# Side-chain substitutions in a minibinder against a four helix bundle protein

The target is a four helix bundle protein from the Patescibacteria group.

Target sequence: MGDQFIEATDSVGANIAEGYGRFHYLDRIKFLYNARGSLLESKHWFNLLNNRGSIREEHKKEYLTTYKNLKPALNGLINSIYKNKKS

Starting binder sequence: MSEEEQLIITLGNLIKAFLGVVAVDLKNAEKTAKLFLKLLKPFIEVLSKEFKKEFKKIVEKGAKKIEKKKKDPQSEIRYQFLKEVIKLLEED

Structure prediction before any mutation:
């Protein structure tokens, strides 16, 4: 495994270990945008793997349904932060 | 970077996303955890045994650190989520 992979997985481990209890308001929005980007990236992976035949049929519908639920949920959280900021 | 290495980075970013959502929306966190687990499952299943083993070590290390801190609802939900990810990595 290469050095870039070790660095990337160290970042995941550090984020898991740190906890997210201290988000400044603007940091929360930035984090949610990044989370939405990661969700979109997973859709690109799903399309690639599904076109290759690597995704079992039982997971195709479940993934797509889950994606359809998560995307608006993340958008709703982003929007709720803007509402709280204004009030 | 190999394709499996790139996929694991995406999986790590999805885990990071859920851990942060708990901080923003605790009341829906258990429902959201189930959705993220369903999202992760097909990708975990296509990983080779070697990459599952390495990713499991990373997730276990994080779960152990949260276990030592779990005295509030956020930490408990995060810990349980990571335990479920580990179960997915142990299947197949």
């Amino acid at each position: 495994m290469g050095d870039q992979f070790i660095e990337a997985t160290d970042s995941v481990g550090a984020n898991i270990a740190e906890g997210y209890g201290r988000f400044h308001y603007l940091d929360r929005i930035k984090f949610l945008y990044n989370a939405r980007g990661s969700l979109l990236e997973s859709k690109h992976w799903f399309n690639l793997l599904n076109n290759r035949g690597s995704i079992r049929e039982e997971h195709k519908k479940e993934y797509l349904t889950t994606y359809k639920n998560l995307k608006p949920a993340l958008n709703g959280l982003i929007n709720s932060i803007y509402k709280n900021k204004k009030s | 970077m190999s394709e499996e290495e790139q996929l694991i980075i995406t999986l790590g970013n999805l885990i990071k996303a859920f851990l942060g959502v708990v901080a923003v929306d605790l009341k829906n966190a258990e429902k959201t955890a189930k959705l993220f687990l369903k999202l992760l499952k097909p990708f975990i299943e296509v990983l080779s045994k070697e990459f599952k083993k390495e990713f499991k070590k990373i997730v276990e290390k994080g779960a152990k650190k949260i276990e030592k801190k779990k005295k509030d609802p956020q930490s408990e939900i995060r810990y349980q989520f990571l335990k479920e990810v580990i179960k997915l990595l142990e299947e197949d």

All structures and binding outcomes here are model predictions, so experiments might show something different.

## The edges of the interface

Predicted binding with E3F and I66V worsens sharply relative to the starting design, which remains the current lead. In binder helix 1, Glu3 lies against target Trp45 and forms a salt bridge with target Arg52. Phe3 touches both and reaches target Leu49, but cannot pair with the arginine's charge. Losing that pairing may be costly, although the helix 3 substitution could also matter, even with Ile66 and Val66 only grazing target Ile16.

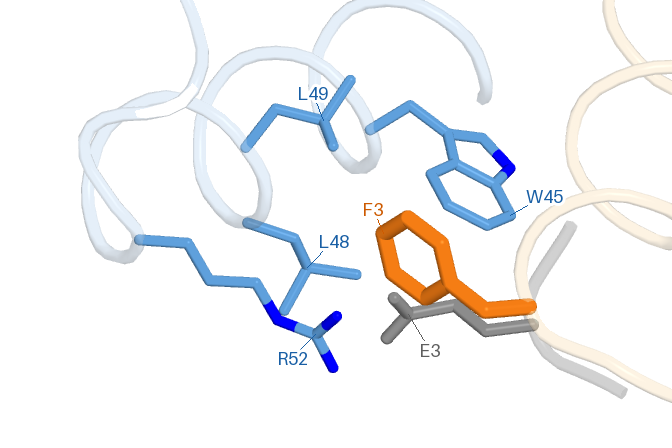
E3F is shown with target Trp45, Leu49 and Arg52, with the old side chain gray, the new one orange and target residues blue. In every panel, a dashed line is a polar contact in that particular model; the text goes by what most predictions agree on, which may be fewer bonds.

The next variant carries V46F and F51M, and the predicted outcome is essentially no change in affinity. In binder helix 2, Phe46 keeps the valine's contact with target Ser54 and adds target Leu49, while in helix 3, Met51 gives up the phenylalanine's contact with target Met1. The effects may cancel, or both may be small. Neither substitution is kept.

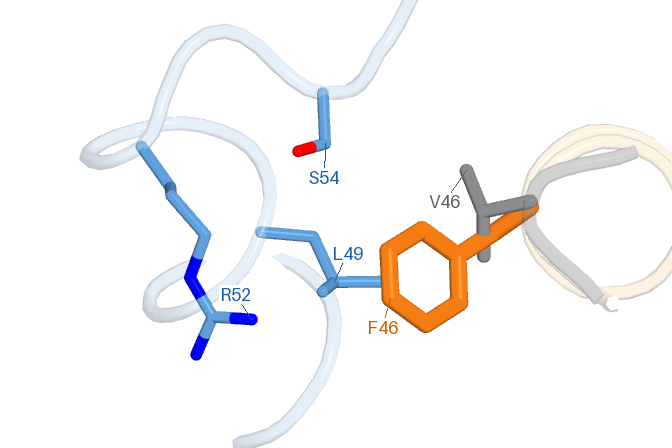
V46F is shown with target Leu49, Arg52 and Ser54.

Following I9G and G12L, the binder is predicted to bind about as strongly as before. Removing the side chain of binder Ile9 ends its contact with target Ala8. Further along helix 1, Gly12 only brushes target Val12, and the larger leucine finds no lasting partner. These positions seem to contribute little directly, and the current lead stands.

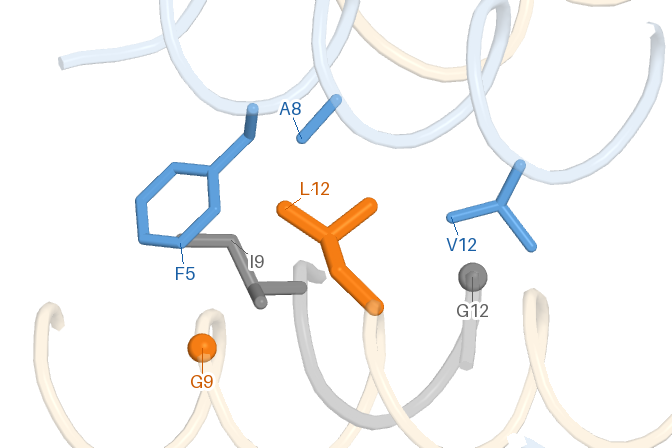
I9G and G12L are shown with target Phe5, Ala8 and Val12.

## Helix 2 and its neighbors

Next come E3D, E5I and L35V, and predicted binding worsens greatly. Aspartate shortens the binder side chain that reaches target Arg52. Isoleucine cannot make the side-chain hydrogen bond from binder Glu5 to the backbone of target Gly2, and valine has less reach than binder Leu35, which meets target Thr66, Asn69 and Leu70. The variant cannot be placed reliably on the target, so these explanations remain guesses. It is dropped.

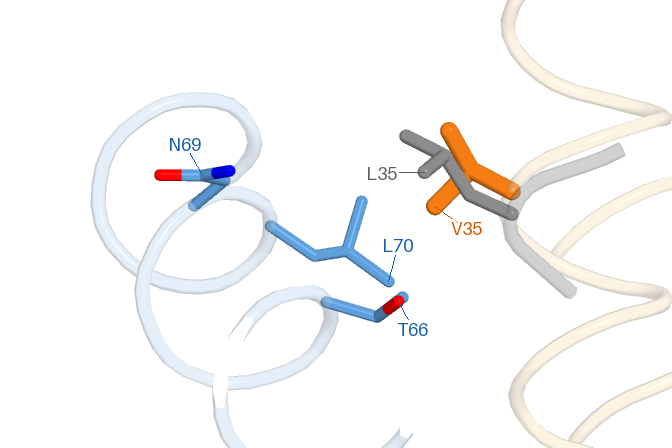
L35V is shown with target Thr66, Asn69 and Leu70.

Here L35Q and G62K are examined, and modelled binding is enhanced by them. Binder Gln35 retains only target Thr66 from the leucine's partners, while Lys62 in helix 3 skims target Thr9 and Asp10, where glycine had skimmed target Ile16. Elsewhere, binder Asn13 gains a hydrogen bond to target Glu41 and binder Val24 reaches target Leu32, though some other helix 1 packing is lost. Glutamine may suit a partly exposed site, and lysine may benefit from the nearby aspartate, but their effects cannot be separated. This variant becomes the current lead.

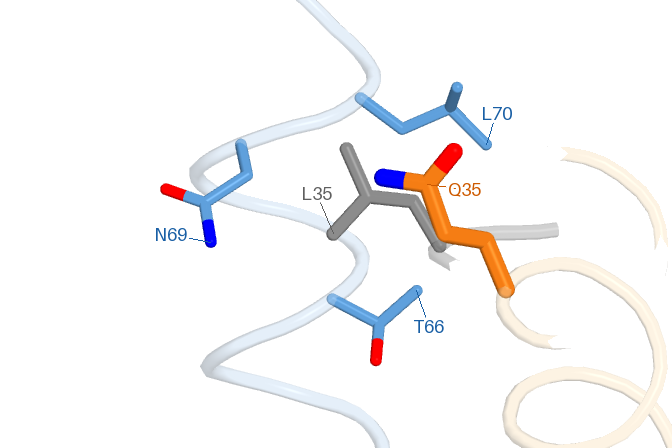
L35Q is shown with target Thr66, Asn69 and Leu70.

With the current lead as the baseline, I9G, G12L and E45F raise predicted affinity. Binder Glu45 has a salt bridge to target Arg56 and a hydrogen bond to target His59. Phe45 instead rests against both, and an aromatic ring can stack well on such flat side chains. Binder Gly9 and Leu12 make no lasting contact, but the binder shifts, bringing its Asn13 and Leu14 against target Ser38. Because I9G and G12L were neutral earlier, E45F is the likeliest contributor, although that comparison used a different background. All three pass into the current lead.

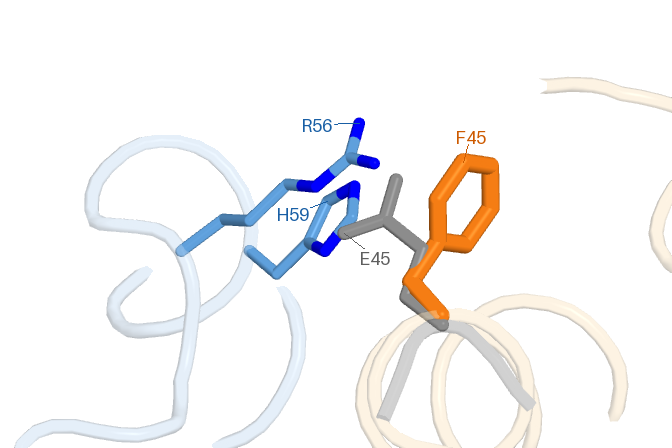
E45F is shown with target Arg56 and His59.

Computed binding with E3I and L39I holds. Binder Ile39 keeps the leucine's contacts with target Leu39, Tyr63 and Thr66 and adds target Tyr67, suggesting that a similar aliphatic side chain fits. Binder Ile3 stays on target Trp45 without the salt bridge to Arg52. That bridge therefore looks dispensable here, and its loss alone may not explain the first variant. Neither substitution is adopted.

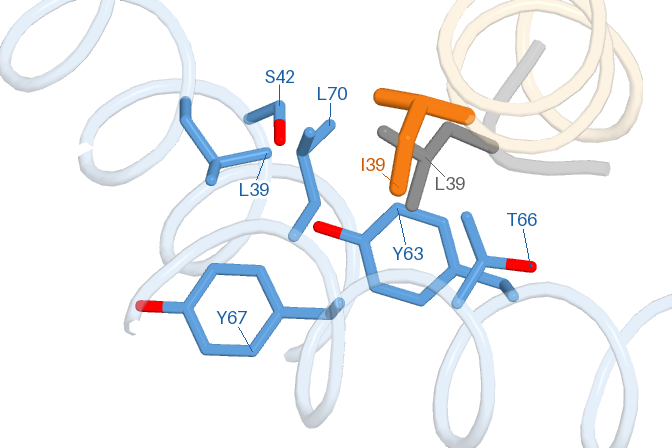
L39I is shown with target Leu39, Tyr63, Thr66 and Tyr67.

For E3D, L39R and P42K, the predicted outcome is a large loss of affinity. No dependable bound structure emerges, so only the old contacts guide us. Binder Leu39 sits among uncharged target residues, and binder Pro42 fits against target Ile55, His59 and Tyr63. Burying long, charged side chains there is probably expensive, and the shorter Asp3 may add to the cost. The current lead is unchanged.

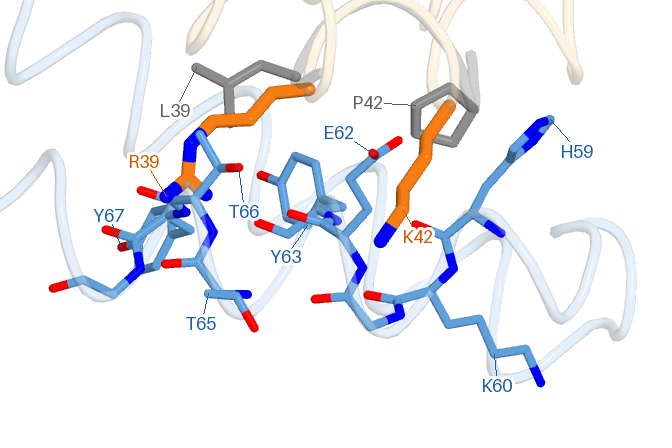
L39R and P42K are shown near target His59, Glu62, Tyr63 and Thr66, with the variant overlaid on the earlier design's pose.

## Across the face of helices 1 and 2

Following T10E and L39Q, the binder is expected to bind far more weakly. Binder Thr10 hydrogen bonds to target Glu41 and Trp45, so glutamate would bring a negative charge beside another. Glutamine would put a polar amide where binder Leu39 meets target Leu39 and Tyr63. Either could be responsible, but the variant's placement is too uncertain to tell, and it is set aside.

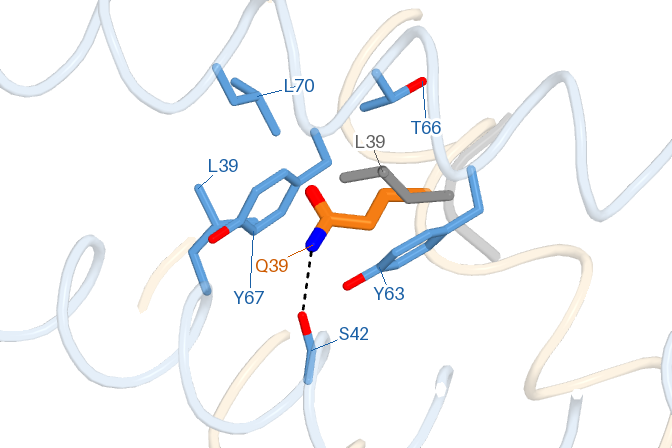
L39Q is shown with target Leu39, Ser42, Tyr63 and Thr66.

We turn to V24Q and D92N, with which predicted binding worsens markedly. At the end of binder helix 1, Gln24 keeps the valine's contacts with target Arg28 and Leu32 and even adds a hydrogen bond to Arg28. The binder's terminal Asp92 only grazes target Arg56, and Asn92 has no stable partner. The contacts do not explain the loss, though stripping water from the glutamine or removing a charge near Arg56 might. Neither substitution is kept.

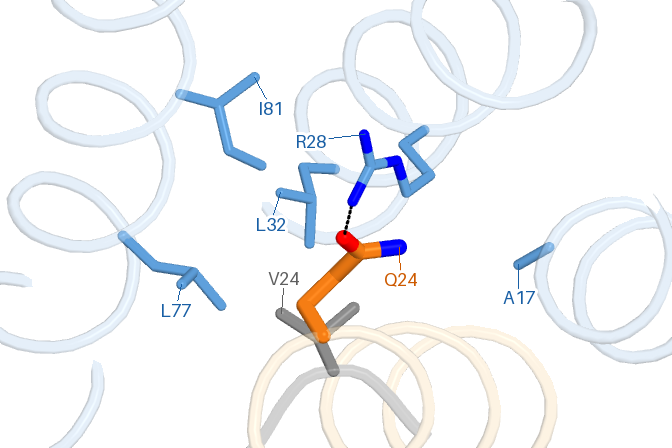
V24Q is shown with target Arg28, Leu32, Leu77 and Ile81.

Here L7M and P42L are examined, and modelled binding is greatly diminished. Binder Met7 touches target Trp45 as leucine did, and binder Leu42 adds target Phe46 to the proline's partners. However, the backbone hydrogen bond between binder Asn13 and target Ser38 disappears, as does the contact of binder Ala23 with target Phe31. Extra bulk may disturb how the helices sit, despite the added local contact. The current lead stays.

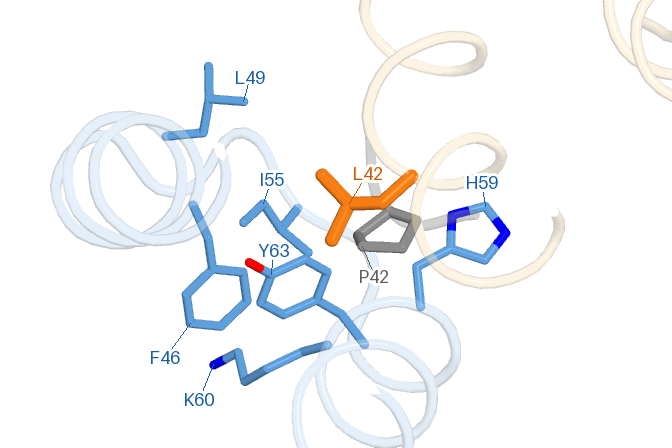
P42L is shown with target Phe46, Ile55, His59 and Tyr63.

Compared with the current lead, L7A and A23R keep predicted affinity near baseline. Binder Ala7 no longer reaches target Trp45, while Arg23 lies against target Phe31 as alanine did. Binder Thr10 loses its hydrogen bond to target Glu41, and binder Lys41 gains a salt bridge to target Glu62. Both substituted positions appear fairly tolerant, unless the effects offset each other. The variant is not carried forward.

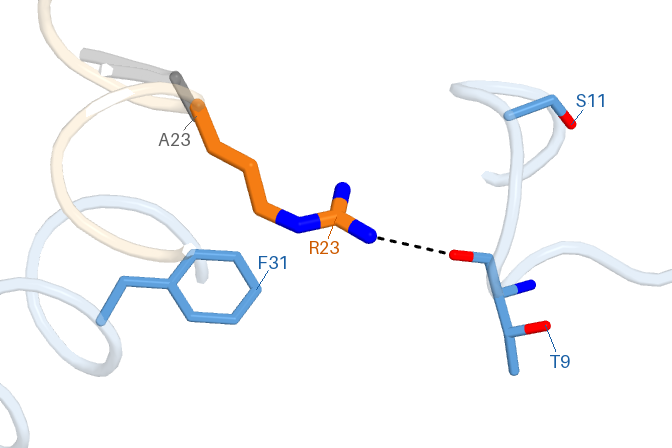
A23R is shown with target Thr9, Ser11 and Phe31.

Predicted binding with T10V and K34E holds. Binder Val10 is close to threonine in shape and still nestles against target Glu41, Ser42 and Trp45, without the hydrogen bonds. Binder residue 34 has no lasting target contact in either form. Fit may thus matter more than hydrogen bonding at position 10, although a new salt bridge from binder Lys41 to target Glu62 could compensate. The current lead is retained.

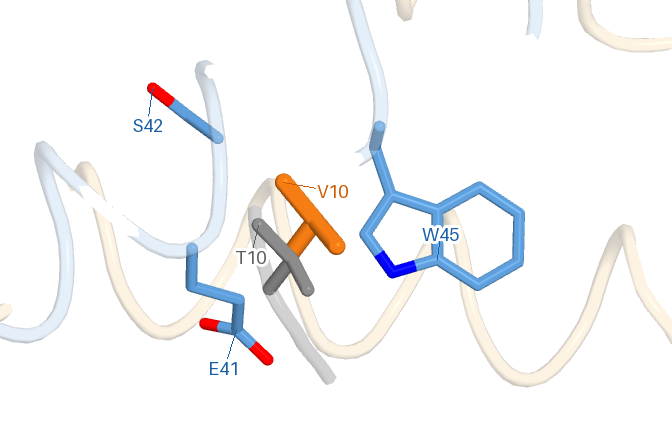
T10V is shown with target Glu41, Ser42 and Trp45.

## The hydrophobic patch around target Tyr63

For L39F and F45Q, the prediction is a large loss of affinity. Binder Phe39 adds target Tyr67 and Leu70 to the leucine's partners, but the binder shifts and its Lys38 leaves target Glu62 and Thr66. Binder Gln45 still touches target Arg56 and His59, now without an aromatic ring. Crowding at position 39, poorer stacking at 45, or both could account for the result, and the variant is discarded.

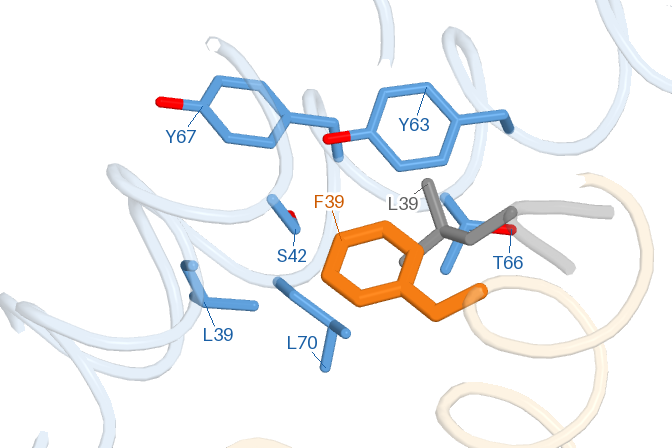
L39F is shown with target Leu39, Tyr63, Tyr67 and Leu70.

Following L7K and F43M, the binder is predicted to bind much more weakly. Binder Phe43 spans target Ser42, Trp45, Phe46, Leu49 and Tyr63, whereas Met43 retains only Trp45. This probably leaves a largely hydrophobic pocket underfilled. Binder Lys7 also brings a charge beside target Trp45 and Leu49, so the cause may be shared. Neither substitution is kept.

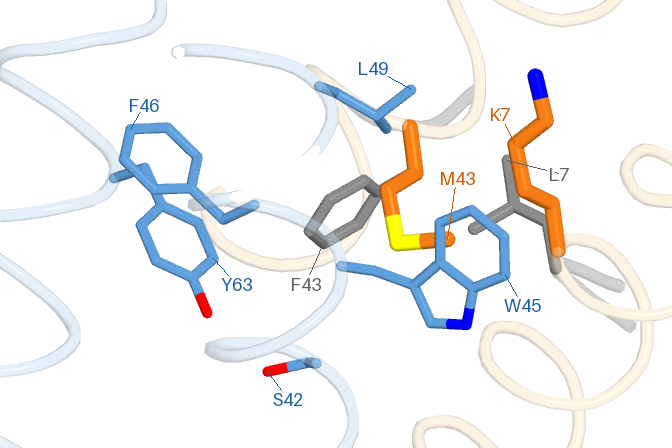
F43M and L7K are shown with target Ser42, Trp45, Phe46, Leu49 and Tyr63.

Now consider F43L, K69E and Q74I, with which computed binding worsens severely. Binder Leu43 touches target Ser42 and Trp45 but misses Phe46, Leu49 and Tyr63. Binder positions 69, in a loop, and 74, in helix 4, have no stable target contact before or after, though indirect effects remain possible. Together with the methionine variant, this suggests that the pocket needs the breadth of an aromatic ring as well as hydrophobicity. The current lead stands.

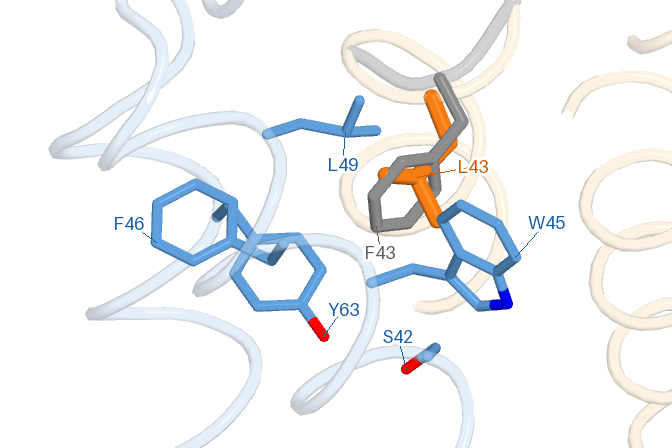
F43L is shown with target Ser42, Trp45, Phe46, Leu49 and Tyr63.

## The whole interface

The best design carries I9G, G12L, L35Q, E45F and G62K, and its predicted binding is far better than that of the starting design.

Final binder sequence: MSEEEQLIGTLLNLIKAFLGVVAVDLKNAEKTAKQFLKLLKPFIFVLSKEFKKEFKKIVEKKAKKIEKKKKDPQSEIRYQFLKEVIKLLEED

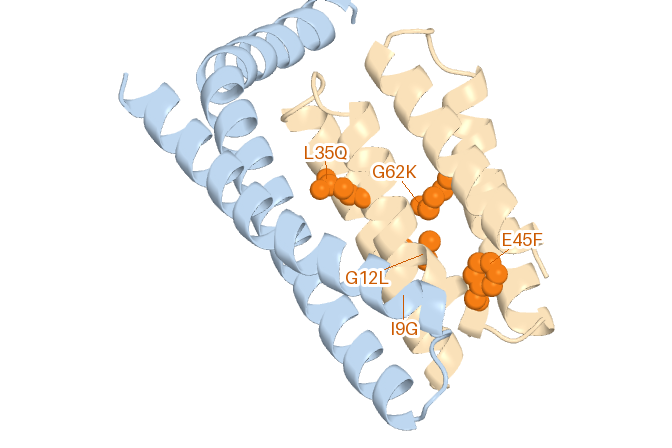
The final complex is shown with the target pale blue, the binder pale orange and the side chains that differ from the start as orange spheres.

The predictions favor a binder that presents helices 1 and 2, with Phe43 filling the pocket lined by target Trp45, Phe46, Leu49 and Tyr63. Around it, they favor leucine or isoleucine at binder position 39, compact proline at 42, threonine or valine at 10, and probably valine at 24. Toward the edges, they favor phenylalanine at 45 against target Arg56 and His59, and binder Gln35 together with Lys62. Binder positions 7, 9, 12 and 23 appear more forgiving.

Since the substitutions come in groups, the cautions are inferences too. The predictions argue against charged, polar or bulky residues at 39, larger residues at 42, an acid at 10, and loss of the ring at 43. Added contacts often bring no predicted gain, so matching each site's size and polarity appears to be the better guide.